Biochemist: The target is 1,4-dihydroxy-2-naphthoyl-CoA hydrolase from Actinomycetes.

Target sequence: MTFSYRSRVEWMDTDAAGIYHNSTVVRFVESAEAALVREWGLGSVYFPRVPRVRYEVDFLAPLYFGQEVTTELSVARVGSSSLRFDFTVRGAAFDGREAVVAARGSYVVVHIDRSTGQACAWPPEWAERFGGQLASVREGLSPNSAR

Starting minibinder: SDALRAALRRLLRSDGRLRLRADGNEVEVTYSRRERIFRQTIRSRERDADGRFVDLNEARLTRIQRNVLDQFGAAVRASGAPAPPNFSRLEDLR

This is the structural model for those sequences.
């Protein structure tokens, strides 16, 4: 299942010409993750225990000041102590421009035990939440059926 | 725009891949000329004094990505192109 989060390109996200800085993708994705984690009921406990260790992004098109943004976030893989999220950042049609996919990518987070700092298994009740958001486990009988 | 393209090609031409360091992290940048896509991959290599993962949070990723852009901008300026590129702007890659 894909979680969607709406946001907007703010002036502080842009260069002097009103075109978003490519680093703004991180804000969109992190905000979407926070909203999803809040829906899981894990808002205060997740982030201190779940550092991000890898980030990969394709930059596909610019976004502009004031443009509405939808960030799609899905759980692509659940490991014993890790998660992979896939994301797509879309800009709505804006100022005479067609809707675009601005960026697409993935990132990996790791669950840690705060007392030891070491990777550890997800609490089972957390893993139940992740399973509800898996993008295509059952429909993934044909992995990469479309690219 | 030809000068810009030539400068970017020189930076990426060995196999369409550039490995650089930005803000203490290893960054791999791949460019597909056919698709006109830049891809960045950033992997945490930092541990704190207790051996714990250093989080690639928003503030850190922002610094890394801006440092990468500055390095490309310097290369573009050295080529004589008029302005530093923004990775998200496809016209900067033509």
């Amino acid at each position: 299942m894909t979680f969607s989060y709406r946001s907007r390109v703010e002036w502080m996200d842009t260069d002097a010409a009103g075109i978003y800085h490519n680093s703004t993708v991180v804000r969109f994705v992190e905000s979407a993750e926070a909203a999803l984690v809040r829906e899981w009921g894990l808002g205060s406990v997740y982030f201190p225990r779940v550092p991000r260790v890898r980030y990969e992004v394709d930059f596909l098109a610019p976004l502009y000041f004031g443009q509405e943004v939808t960030t799609e976030l899905s759980v692509a893989r659940v490991g014993s102590s890790s998660l992979r999220f896939d994301f797509t950042v879309r800009g709505a049609a804006f100022d005479g421009r067609e809707a675009v996919v601005a960026a697409r990518g993935s990132y990996v987070v790791v669950h840690i035990d705060r007392s030891t700092g070491q990777a550890c298994a997800w609490p089972p009740e957390w893993a139940e939440r992740f399973g509800g958001q898996l993008a295509s486990v059952r429909e993934g009988l044909s992995p990469n059926s479309a690219r | 725009s030809d000068a810009l393209r030539a400068a970017l090609r020189r930076l990426l031409r060995s196999d369409g891949r550039l490995r650089l360091r930005a803000d203490g992290n290893e960054v791999e940048v791949t460019y597909s000329r056919r698709e006109r896509i830049f891809r960045q991959t950033i992997r945490s290599r930092e541990r704190d004094a207790d051996g714990r993962f250093v989080d690639l949070n928003e503030a850190r990723l922002t610094r890394i990505q801006r440092n990468v852009l500055d390095q490309f901008g310097a290369a573009v300026r050295a080529s004589g192109a008029p302005a530093p590129p923004n990775f998200s702007r496809l016209e900067d890659l033509r």

Structural biologist: All structures and binding effects here are predicted from computer models, not measured.

Biochemist: If N57->G and R66->E go into the binder, is the complex more or less stable?

Structural biologist: Less stable, by prediction. Binder N57 only grazes target E30 and R52, and binder R66 grazes target H21; neither replacement keeps a steady contact. Binder L56 also loses a hydrogen bond to target R52, so perhaps glycine loosens that loop. The parent sequence stays.

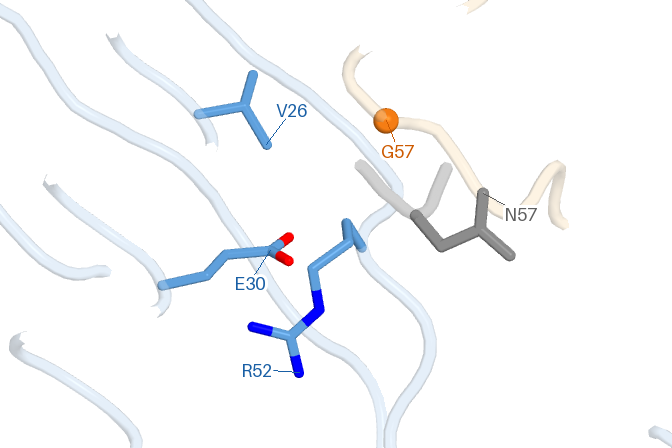
N57->G near target V26, E30 and R52, with the old side chain gray, the new one orange and target residues blue. In every panel, a dashed line is a polar contact in that particular model; some don't hold up in repeat predictions, and the text doesn't count them.

Biochemist: What would you expect from D55->L with F87->V?

Structural biologist: Weaker predicted binding, so both are dropped. Leucine keeps the binder's contact with target P51 but cannot make aspartate's hydrogen bond to the backbone of target R52. In another binder loop, F87 rests against target N22 and F59, which the shorter valine hardly reaches. Either loss could matter.

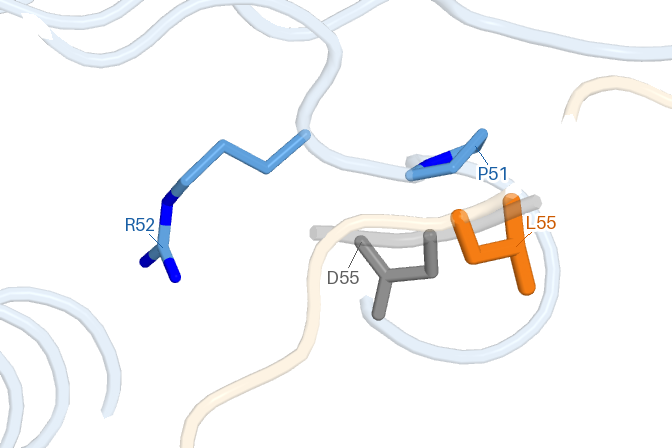
D55->L beside target P51 and R52.

Biochemist: Do R52->Y and N57->Q leave binding unchanged?

Structural biologist: No, predicted binding falls sharply. In the parent sequence, binder R52 hydrogen-bonds to the backbone of target S115 and lies against G117, while binder N57 is peripheral. This design has no reliable placement on the target, so its contacts cannot be read. Neither change is kept.

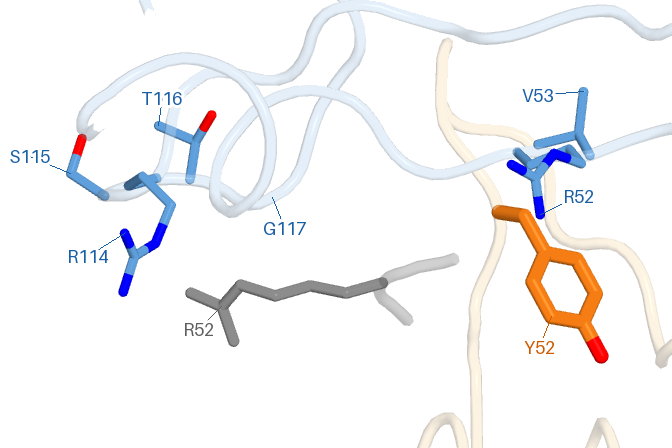
R52->Y laid onto the parent's pose, near target R114, S115, T116 and G117.

Biochemist: Up, down or flat after S44->L with R52->Y?

Structural biologist: Far down in the prediction, again without a dependable pose, so the parent sequence stands. Binder S44 normally pairs its backbone with target V53, where leucine might crowd the strand's end. The shared tyrosine is also suspect, its rigid ring perhaps fitting the target's S115 loop poorly, but it never appears alone.

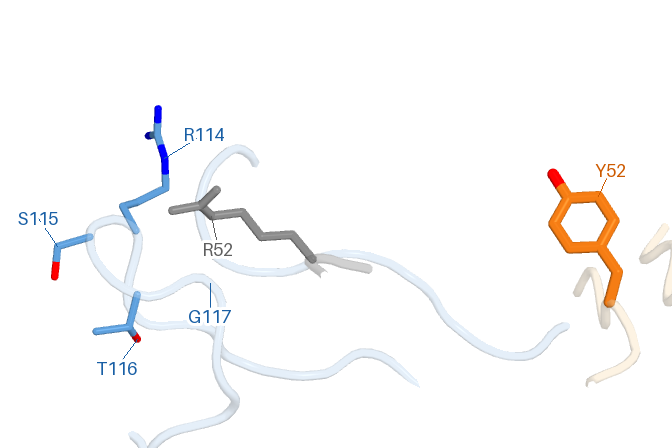
R52->Y laid onto the parent's pose, beside target residues R114 through G117.

Biochemist: Is Q40->M with T41->V a gain or a loss?

Structural biologist: A predicted gain, and it becomes the parent sequence. Both sit in the binder's third strand, which pairs with a target strand. Methionine keeps the backbone bond to target V57, though glutamine's contact with target F59 goes. Valine settles against target R54 and E56, which threonine only brushes. Valine suits strands and may steady this pairing. Binder R47 and G51 also gain hydrogen bonds to target Q118.

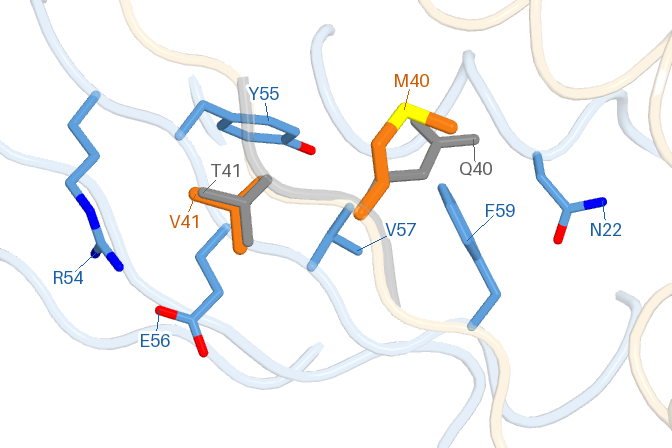
Q40->M and T41->V along target R54, Y55, E56, V57 and F59.

Biochemist: Is E58->A with N86->F an improvement over that parent sequence?

Structural biologist: Yes, a predicted improvement, and both carry forward. E58, in the binder's second helix, leans on target V26 and R27 but sits near the negative E30. Alanine gives up most of that contact and plausibly relieves the repulsion. Binder N86 and its replacement both meet target F59, L60 and A61, a nonpolar patch that should suit phenylalanine better.

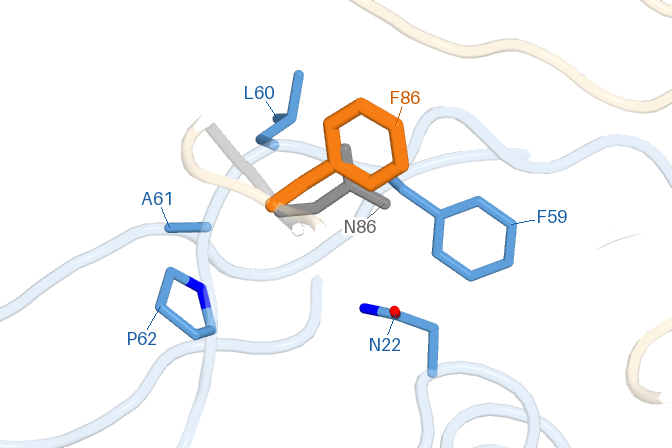
N86->F beside target N22, F59, L60, A61 and P62.

Biochemist: With R39->H and L61->F, is the complex more or less stable?

Structural biologist: Much less stable in the model, so neither stays. Binder R39 forms salt bridges with target E56 and D58; histidine, shorter and mostly neutral, offers hydrogen bonds instead. Binder L61 nestles against target V26, R52 and Y55. Phenylalanine loses R52 and reaches target S23 and V57, possibly shifting the helix.

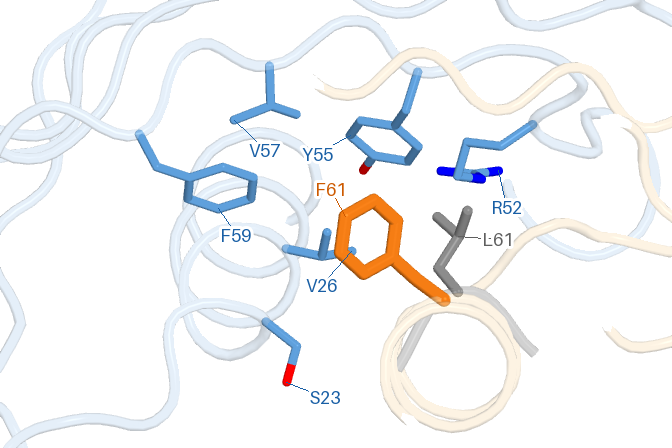
L61->F among target S23, V26, R52, Y55, V57 and F59.

Biochemist: What would you expect from L61->F with L69->I?

Structural biologist: Expect weaker binding; the parent sequence remains. The ring again leaves target R52, this time reaching V57 and F59. Further along the binder helix, L69 touches target H21 and F59, whereas isoleucine holds no steady contact. Both designs with binder F61 also lose binder L56's contact with target V53, suggesting the ring is too bulky, though its effect is not isolated.

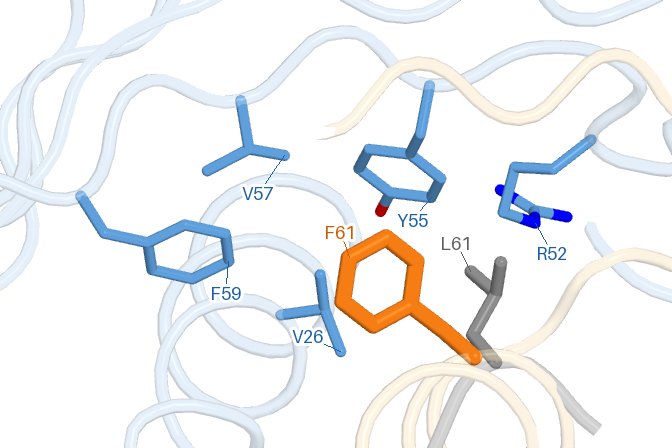
L61->F near target V26, R52, Y55, V57 and F59.

Biochemist: Do F38->L and L90->M leave binding unchanged?

Structural biologist: No, predicted binding goes up, giving a new parent sequence. Binder position 38 keeps its backbone pairing with target F59 but loses the ring's contact there. In the binder's tail, position 90 moves from target H21 to A17, and binder R52 picks up target T116. These small shifts do not clearly explain the gain.

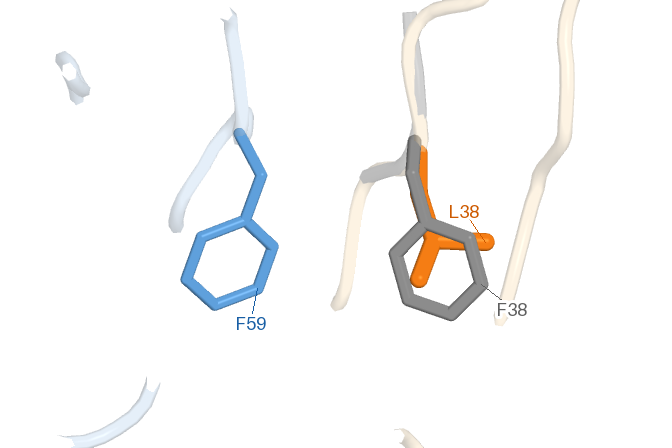
F38->L next to target F59.

Biochemist: Up, down or flat after L38->Y with V41->P?

Structural biologist: Steeply down, as modelled, and both are discarded. Tyrosine preserves the backbone bond to target F59, and proline still touches target E56. However, binder R39 loses its salt bridge to E56, and binder S44 its side-chain contact with target V53. Proline lacks an amide hydrogen and may distort the strand, although tyrosine could contribute.

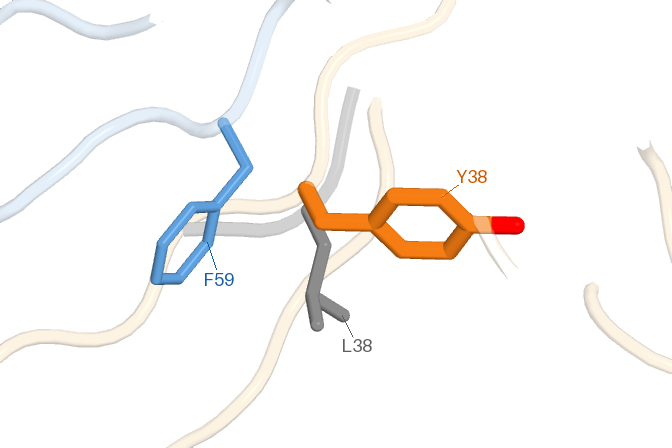
L38->Y next to target F59.

Biochemist: Is R43->Q with R52->L a gain or a loss?

Structural biologist: A wash, by prediction, so the parent sequence holds. On the binder strand, glutamine replaces a like-charge encounter with target R54 by a hydrogen bond. Binder L52 still touches target G117 but loses arginine's contacts with S115 and T116. The effects may cancel. Arginine seems dispensable here, so its loss alone may not explain the tyrosine designs.

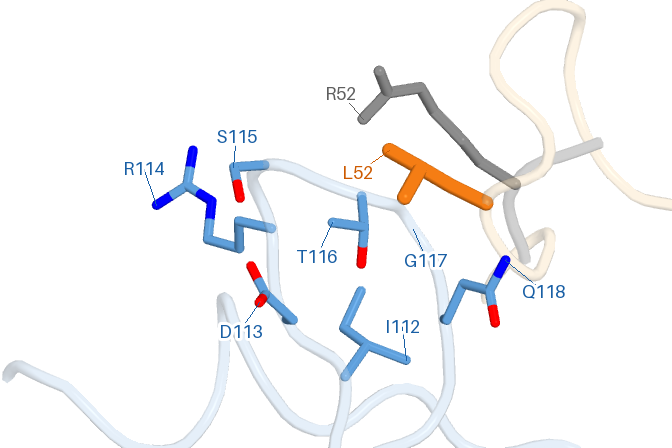
R52->L beside target residues I112 through Q118.

Biochemist: Is S32->D with S88->A an improvement over the parent sequence?

Structural biologist: Yes, the prediction improves, and both are adopted. Position 32, on the binder's second strand, has no steady target contact either way. Binder S88 only skims target I19 and P62, while alanine sits against target Y64. Binder D92 gains a hydrogen bond to Y64, and binder M90 meets target I19. A better-seated tail may be responsible, though an indirect effect of D32 remains possible.

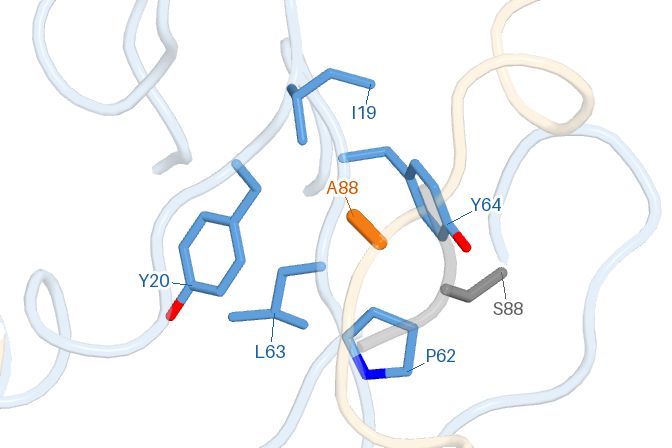
S88->A near target I19, Y20, P62, L63 and Y64.

Biochemist: Would R39->M and M90->R make the complex more or less stable?

Structural biologist: Far less stable, as computed, with no trustworthy pose; neither is kept. Methionine cannot form binder R39's salt bridges to target E56 and D58, and arginine puts a charge where binder M90 touches the nonpolar target I19. Either could hurt, though both designs replacing R39 fare very badly.

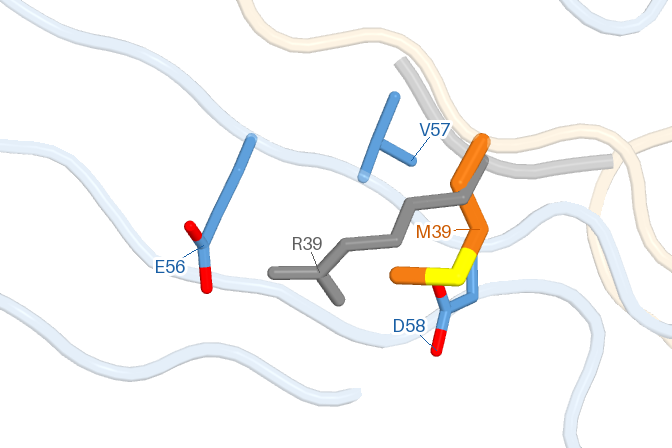
R39->M laid onto the parent's pose, beside target E56, V57 and D58.

Biochemist: What would you expect from F87->R with A88->G?

Structural biologist: Weaker predicted binding, leaving the parent sequence in place. Binder F87 now only brushes target N22 and P62; arginine gains a salt bridge to target D15 and touches I19 and H21. Glycine pairs with the backbone of target Y20 but gives up Y64, and binder F86 leaves target L60 and A61. The new polar bonds apparently fail to repay the lost nonpolar contact.

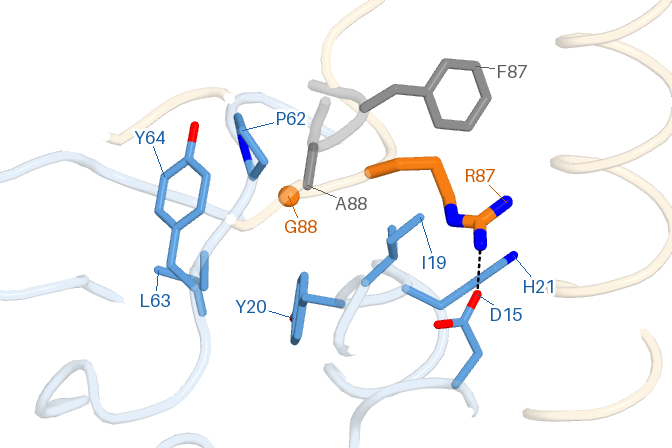
F87->R and A88->G near target D15, I19, Y20, H21 and Y64.

Biochemist: Do Q65->I and M90->L leave binding unchanged?

Structural biologist: Yes, about unchanged in the prediction, so neither is adopted. On the binder helix, isoleucine turns glutamine's glancing contacts into firmer ones with target S23 and F59, but binder L69 loses S23, perhaps offsetting that. At binder position 90, leucine meets target I19 just as methionine does.

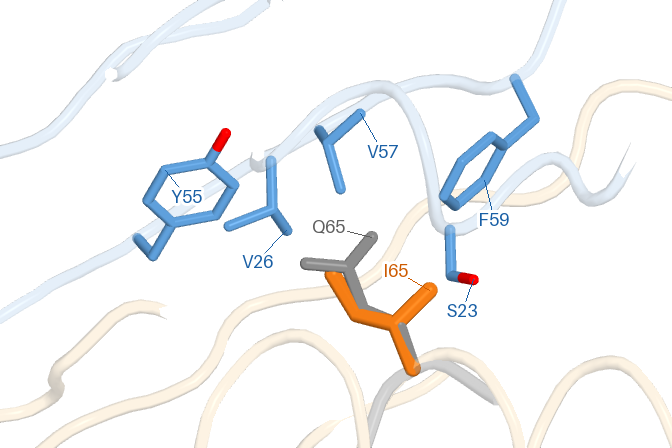
Q65->I near target S23, V26, Y55, V57 and F59.

Biochemist: Which design comes out best overall?

Structural biologist: The one combining S32->D, F38->L, Q40->M, T41->V, E58->A, N86->F, S88->A and L90->M. Its predicted binding is far better than the starting design's, with a confidently modelled interface.

Final minibinder: SDALRAALRRLLRSDGRLRLRADGNEVEVTYDRRERILRMVIRSRERDADGRFVDLNAARLTRIQRNVLDQFGAAVRASGAPAPPFFARMEDLR

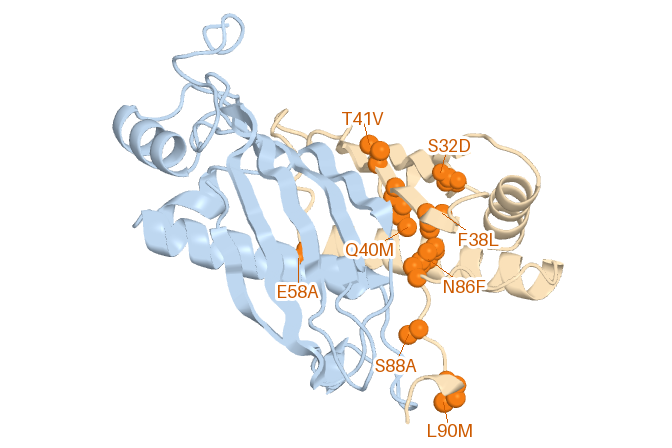
The final complex, with the target pale blue, the binder pale orange and side chains that differ from the start as orange spheres.

Biochemist: So what does this target want from a binder?

Structural biologist: The predictions favor a strand whose positions 38, 40, 42 and 44 pair with the backbone of target F59, V57, Y55 and V53, with arginine at binder 39 facing target E56 and D58, and valine at 41. In the binder's following loop, D55 and L56 hold target R52. The helix appears to prefer leucine at 61 and 69, and a small neutral residue at 58 near target E30.

The binder's tail does best with nonpolar side chains: phenylalanine at 86 against target F59, L60 and A61, alanine at 88 against Y64, and methionine or leucine at 90 against I19. Because the changes come in pairs, these individual preferences are inferences. With that caution, the predictions argue against proline in the pairing strand, tyrosine at binder 52, phenylalanine at 61, replacing R39 or F87, and trading the tail's nonpolar contacts for charged ones.